# Substitutions in a minibinder against 7,8-dihydroneopterin aldolase

The target is 7,8-dihydroneopterin aldolase from Pseudomonadota.

Target sequence: MDIVYIRGLKIPCTIGVWEWERRIKQTVIVDLEMATDVRSAAKRDRLDDALDYKAVATRVTEYVGSSEFKLVETLAENVAHTVLGEFKVSWVRVRINKRGALRGATDVGVVIERQAKS

Starting minibinder: GYYELPNFPGVLVEQDEDGDYILYFKLEGDQEYTASASTEEDAKEIIKALKEYKKELEERERQ

Predicted structure:
Amino acid sequence: MDIVYIRGLKIPCTIGVWEWERRIKQTVIVDLEMATDVRSAAKRDRLDDALDYKAVATRVTEYVGSSEFKLVETLAENVAHTVLGEFKVSWVRVRINKRGALRGATDVGVVIERQAKS
Amino acid sequence: GYYELPNFPGVLVEQDEDGDYILYFKLEGDQEYTASASTEEDAKEIIKALKEYKKELEERERQ
């Protein structure tokens, strides 16, 4: 399975259950892995045949930046749903990193994998 | 290392290897909380919001 990936999207957003968290935008880090047909895109070296990862990154940044979910799990589910529903992507892996959420840890977060139903 | 930003005493700021800002603060009692930002300006916005929230908590106690 061929994968196009985006790593390290730093996006200020409202995330968390505490009342003080509802009032701020703190940075989450989003990683995406998306199934794509790399061989078909490479055959003619044409942009039209490739996954538009710039468009994916722009859309995910906009979506996450305007979101106000409480749980990182909910944010991850909705990011996956957005990618699968709006792009020609049959499978996505989403990592949400809520850096600084736990003192003593480098990061805390969630990783999910989702498929488009067919 | 830790440092305090001017005009926001009681909030400690650490910048990690990636350049991200980790904020340490208390709101009520001894519980310490953390939040993160990617830029100094975003960190300042967080601190401003937390200062306003703390004032609201103090007003709730008076009422």

All structures and binding outcomes described here are computational predictions, and none comes from an assay.

## T34G/E56R

Were the starting binder to take on T34G/E56R, the predicted result would be a loss of binding. In the binder's fourth strand, glycine gives up the hydrogen bond from T34 to the backbone of target G100. In its helix, arginine replaces the salt bridge between E56 and target R23 with a pairing of like charges. Either change could be responsible, and the starting sequence remains the working design.

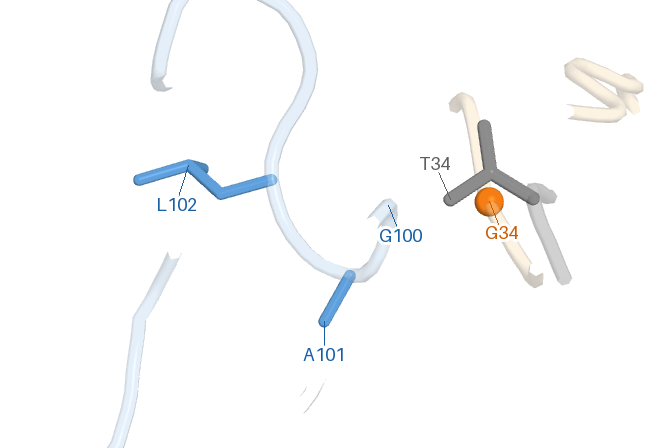
T34G near target G100, A101 and L102, with the old side chain in gray, the new in orange and the target's residues in blue. Throughout, dashed lines are the polar contacts of just the one model drawn; only those that persist from model to model count as bonds in the text.

## V11F/Y33F

The V11F/Y33F substitutions enhance predicted affinity for the target. Binder position 11 lies in a loop with no persistent target contact before or after, while F33, in the fourth strand, rests against target W18 and W20 as the tyrosine did. Elsewhere, binder D20 gains packing against target K10, and binder L50 against target I24. The contacts at the substituted positions do not explain the gain, but both substitutions are carried forward.

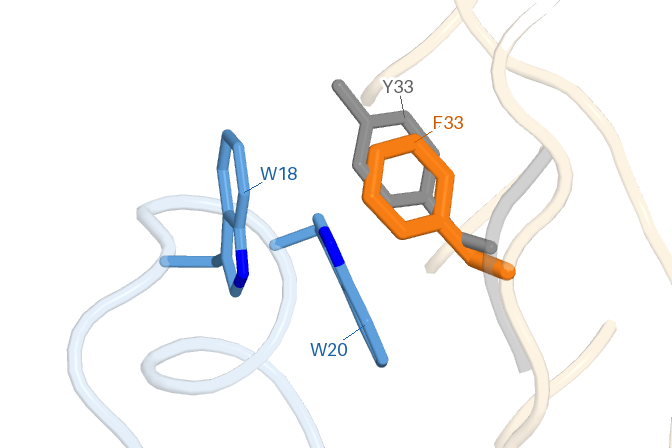
Y33F beside target W18 and W20.

## F25L/A35M/Y53K

Applied to the working design, F25L/A35M/Y53K strongly disfavors predicted binding. The binder's strand residues F25 and A35 and its helix residue Y53 all originally lie against target W20, with Y53 also contacting target E19 and R23. The altered binder cannot be placed reliably on the target, so its contacts are unknown. Reshaping so much of the surface around one tryptophan plausibly spoils the fit, and the design is set aside.

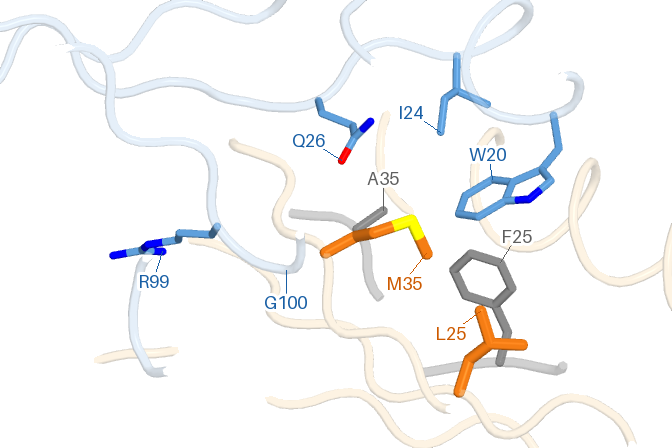
A35M and F25L with target W20, I24, Q26, R99 and G100.

## P6Y/F33Y

Were the binder to take on P6Y/F33Y, essentially no change in binding would be expected. Binder loop position 6 has no lasting target contact as either residue, and the restored Y33 still meets target W18 and W20. This suggests that the hydroxyl at binder position 33 matters little. Neither substitution is kept.

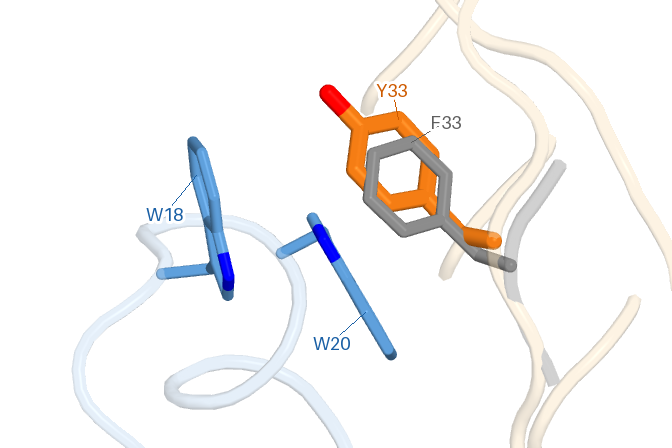
F33Y beside target W18 and W20.

## D18Y/S36N/A37Q

The D18Y/S36N/A37Q substitutions greatly reduce modelled affinity. Binder loop residue D18 forms a salt bridge with target R99 and a backbone hydrogen bond to target K10, whereas tyrosine only leans against R99. In the binder's fourth strand, N36 retains the backbone pairing with target T27, and Q37 adds hydrogen bonds to target T27 and the K25 backbone. These additions apparently cannot offset the lost charge pair and the reduced helix packing against target I24 and Q26. The working design stands.

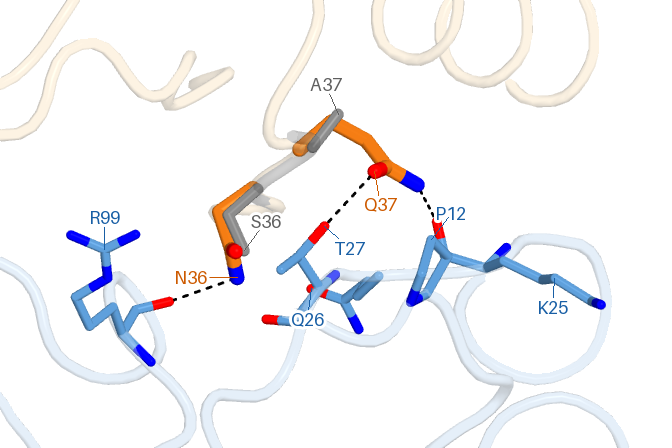
S36N and A37Q with target P12, K25, Q26, T27 and R99.

## S36Y/A49T

Applied to the working design, S36Y/A49T is predicted to favor binding. Binder Y36 loses the serine's side-chain hydrogen bond to target T27 but keeps the backbone pairing, spreads across target T27, I29 and R99, and hydrogen-bonds to R99. In the binder's helix, T49 settles against target R23 and I24, which alanine only grazed. Both larger side chains seem to cover surface that was underused, so the credit cannot be divided. Both enter the working design.

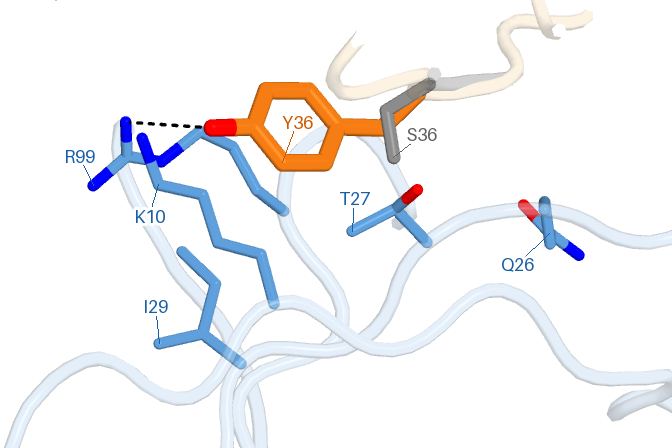
S36Y with target K10, Q26, T27, I29 and R99.

## D20N/Y53R

Were the binder to take on D20N/Y53R, the computed result would be a large loss of binding. In the binder's third strand, N20 still touches target K10 but cannot form the aspartate's salt bridge. Binder R53 keeps packing against target E19, yet loses the tyrosine's hydrogen bond to it and the packing against target W20 and R23. It also brings a positive charge close to R23, so both electrostatics and fit probably suffer. The pair is discarded.

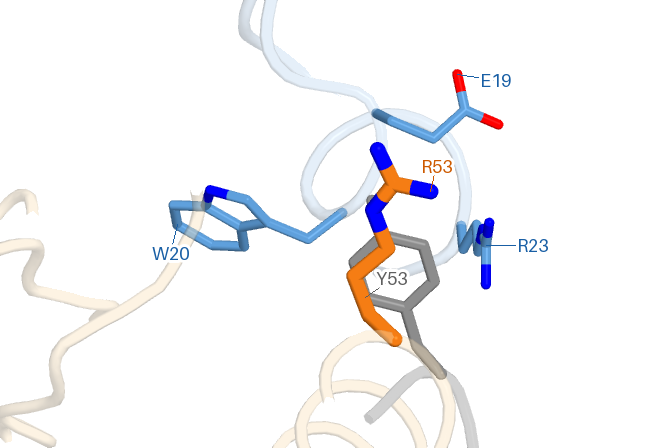
Y53R with target E19, W20 and R23.

## F33Y/S38A

The F33Y/S38A substitutions are roughly neutral with respect to predicted affinity. Tyrosine at binder position 33 again preserves contact with target W18 and W20. Alanine at binder loop position 38 stays against target K10 but gives up the serine's packing and hydrogen bonds with target T27. Those bonds appear dispensable, perhaps because water can satisfy the same groups. The working design retains F33 and S38.

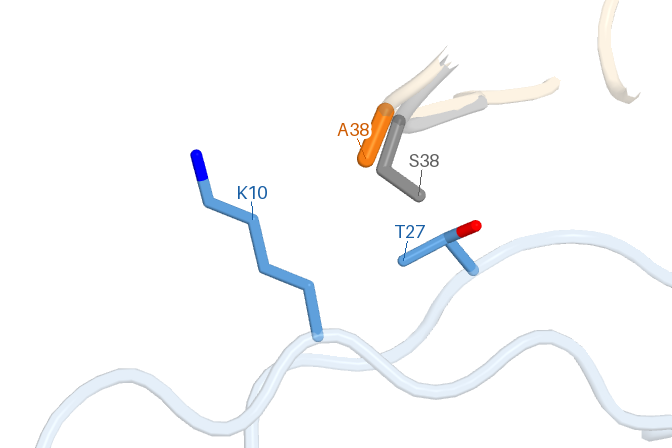
S38A beside target K10 and T27.

## Y2V/Y24I/D42N

Applied to the working design, Y2V/Y24I/D42N favors modelled binding. In the binder's strands, position 2 has no persistent target contact, and I24 only brushes target R103. The clearest change is in the helix: binder D42 scarcely reached target P12, whereas N42 rests against it and hydrogen-bonds to target T27 and the K25 backbone. An amide can donate hydrogen bonds that a carboxylate cannot, which makes D42N a plausible contributor, although it is not tested alone. All three substitutions are carried forward.

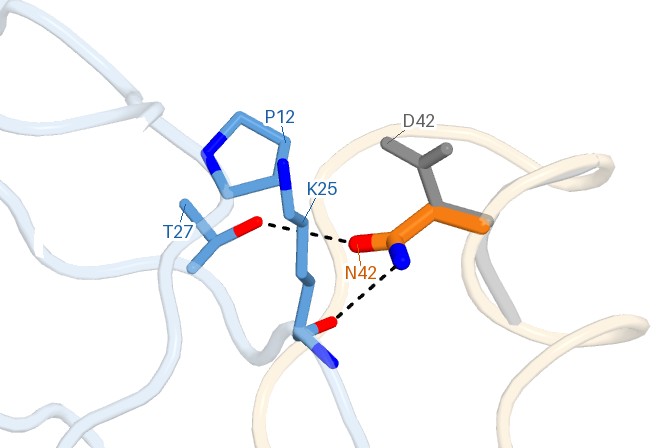
D42N with target P12, K25 and T27.

## Y36Q/Y53K

Were the binder to take on Y36Q/Y53K, a large loss of binding would be expected. Binder Q36 keeps the backbone pairing with target T27 and contact with target R99, but no longer covers T27 and I29. Binder K53 gains a salt bridge to target E19, at the cost of the tyrosine's packing and with a like charge near target R23. The new charge pair seems a poor exchange for two aromatic surfaces, and both tyrosines stay.

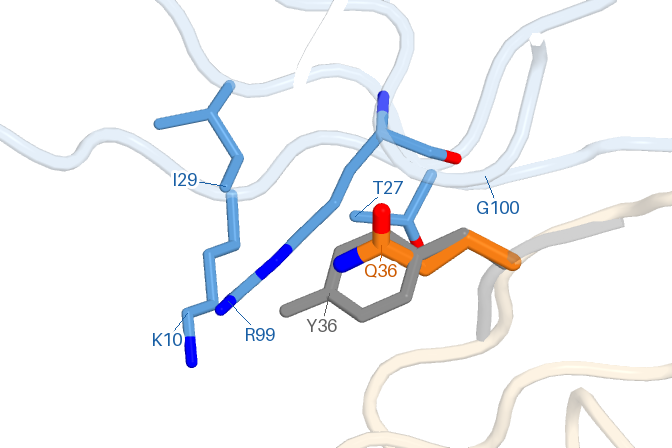
Y36Q with target K10, T27, I29, R99 and G100.

## Y36E/S38W

The Y36E/S38W substitutions sharply reduce predicted affinity. Binder E36 forms a salt bridge with target R99 but abandons the packing against target T27 and I29, while binder D18 loses its bridges to target K10 and R99. Binder W38 reaches target P12, and binder N42 loses its contact there. The new side chains may therefore be competing for partners that the binder already engages. Neither is kept.

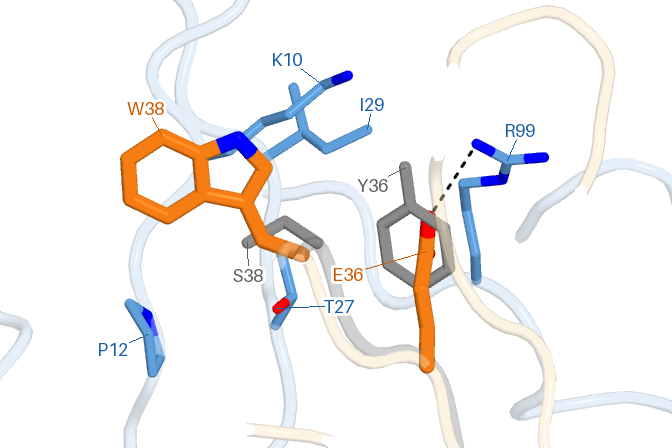
Y36E and S38W with target K10, P12, T27, I29 and R99.

## Y3E/F8L/Y21F

Applied to the working design, Y3E/F8L/Y21F is predicted to be about binding-neutral. Binder positions 3 and 21 lie in strands and position 8 in a loop, and none holds a target contact before or after. This is consistent with the outcome, and the working design is unchanged.

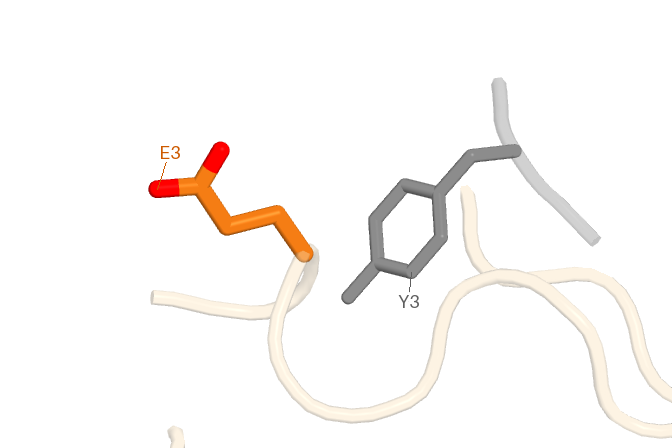
Y3E, with the old binder laid onto the new pose and no target residue close enough to draw.

## F8L/E28L

Were the binder to take on F8L/E28L, computed binding would stay much the same. Neither binder loop position steadily engages the target in either form. Binder N42 loses its packing against target P12 and its hydrogen bond to target T27, which cautions against treating those contacts as essential. The substitutions are not adopted.

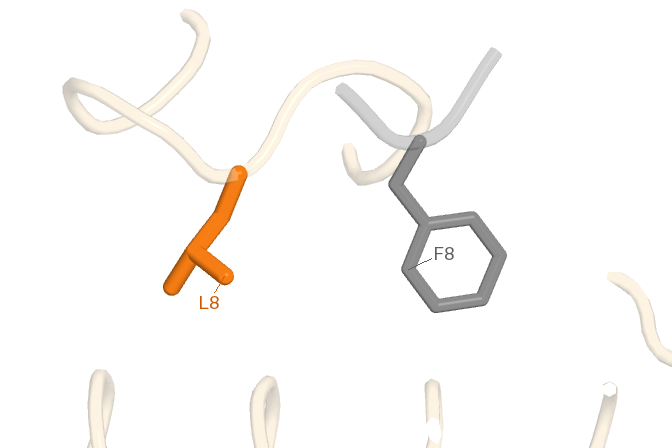
F8L, with the old binder superimposed on the new pose and no target residue near enough to show.

## Q31Y/F33G

The Q31Y/F33G substitutions are approximately neutral with respect to modelled affinity. Glycine at binder position 33 loses target W18 and only skims target W20, and binder A35 also loses its packing against W20. Binder loop residue Y31 lies against target W18, as the glutamine did. Its ring may compensate for the one removed, or position 33 may contribute less than its contacts imply. The working design stays as it is.

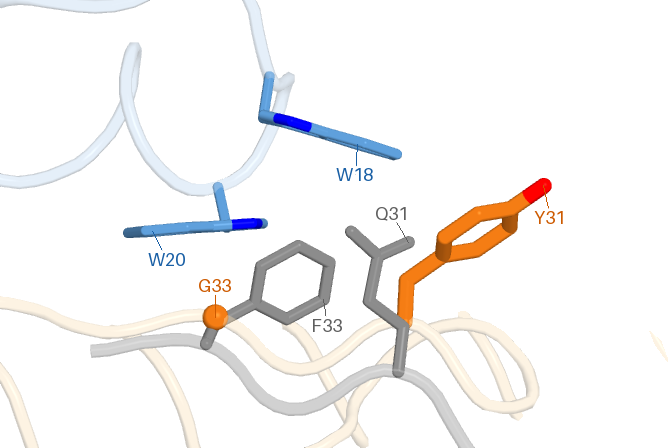
Q31Y and F33G beside target W18 and W20.

## A35V/Y36N/T49Q

Applied to the working design, A35V/Y36N/T49Q strongly disfavors predicted binding. Binder V35 adds contact with target Q26, but binder N36 no longer reaches target I29 or R99, and binder Q49 loses target I24. The whole binder shifts, and its loop residues L27 and Q31 part from target W20 and W18, respectively. Removing the ring at position 36 or crowding position 35 could drive this movement. The design is dropped.

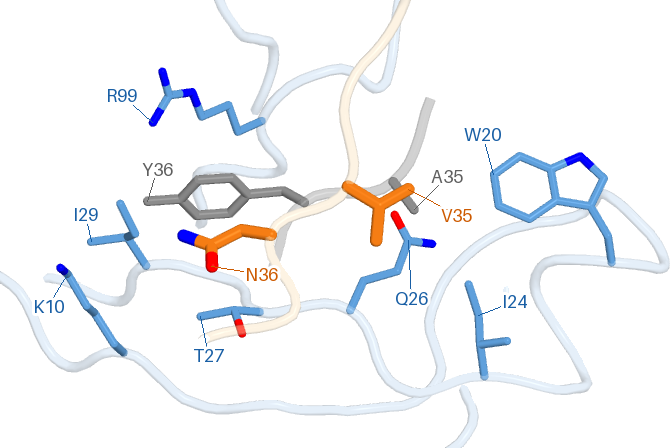
Y36N and A35V with target residues including W20, Q26, T27, I29 and R99.

## F33L/I46V

Were the binder to take on F33L/I46V, the predicted result would be weaker binding. In the binder's helix, the shorter V46 still meets target I24. Binder L33 keeps target W20 but loses W18, while binder F25 and L27 lose W20 and binder Q31 loses W18. Since glycine at position 33 is tolerated alongside Y31, this wider loosening around the tryptophans is a likelier explanation than the missing ring alone. Neither substitution is retained.

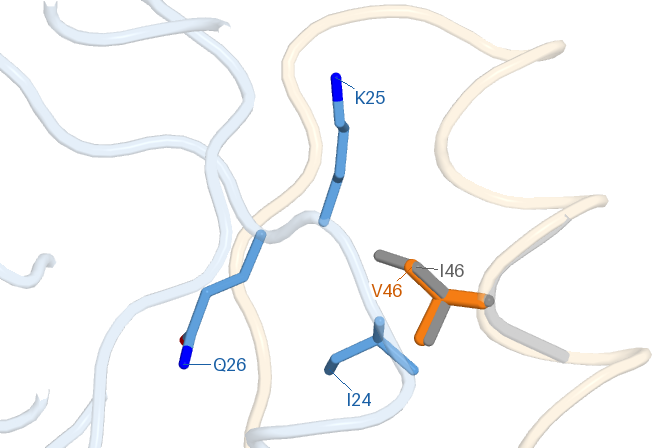
I46V with target I24, K25 and Q26.

## F33L/I46W/L50G

The F33L/I46W/L50G substitutions greatly reduce computed affinity. Glycine removes the packing of binder L50 against target W20 and I24, and may also destabilize the helix. Binder W46 keeps contact with target I24 and adds a hydrogen bond to the target's K25 backbone, but binder L33 again loses target W18, and binder D18 loses its salt bridges. Bulk at position 46 apparently cannot make up for these losses, and the design is not kept.

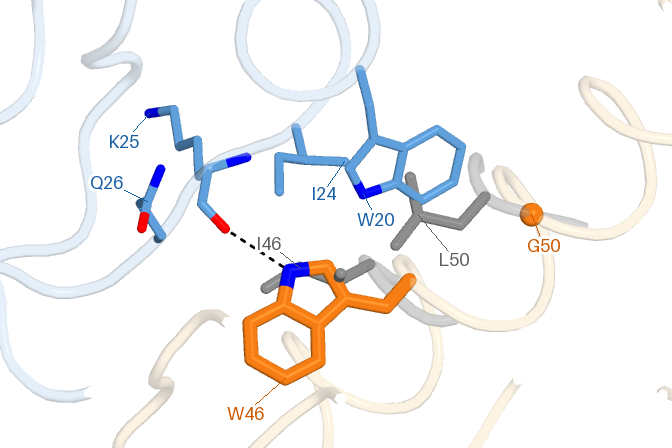
I46W and L50G with target W20, I24, K25 and Q26.

## The final design: Y2V/V11F/Y24I/Y33F/S36Y/D42N/A49T

The best design overall combines V11F/Y33F, S36Y/A49T and Y2V/Y24I/D42N. It is predicted to bind far better than the starting minibinder, and its interface is modelled with confidence.

Final sequence: GVYELPNFPGFLVEQDEDGDYILIFKLEGDQEFTAYASTEENAKEIIKTLKEYKKELEERERQ

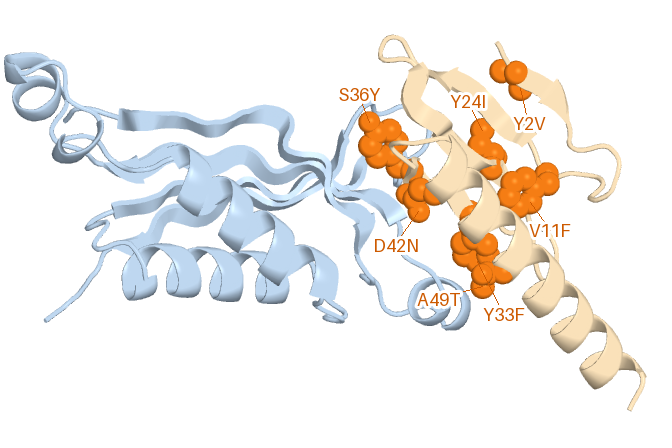
The final complex, with the target in pale blue, the binder in pale orange and the side chains that differ from the start as orange spheres.

## What the target wants from a binder

The predictions favor a binder strand that pairs with the backbone of target T27 and carries a tyrosine at position 36 to cover target T27, I29 and R99. They also favor a nonpolar surface around target W18, W20 and I24, supplied by binder F25, L27, F33, A35, I46 and L50, with tyrosine serving about as well at position 33. Along the binder's helix, the preferred designs place Y53 against target E19, W20 and R23, a threonine at position 49 against target R23 and I24, and an amide at position 42 near target K25 and T27. Acidic binder residues complete the interface: D16, D18 and D20 face target K10 and R99, E32 faces target R103, and E56 faces target R23.

The predictions disfavor positive charge at binder positions 53 or 56, smaller polar replacements for Y36, removal of the acids at positions 18 or 20, and thinner packing around target W20. Each of these lessons is inferred from substitutions made in combination. Taken together, they suggest that an extra hydrogen bond or salt bridge seldom repays the loss of well-placed aromatic or aliphatic packing on this target.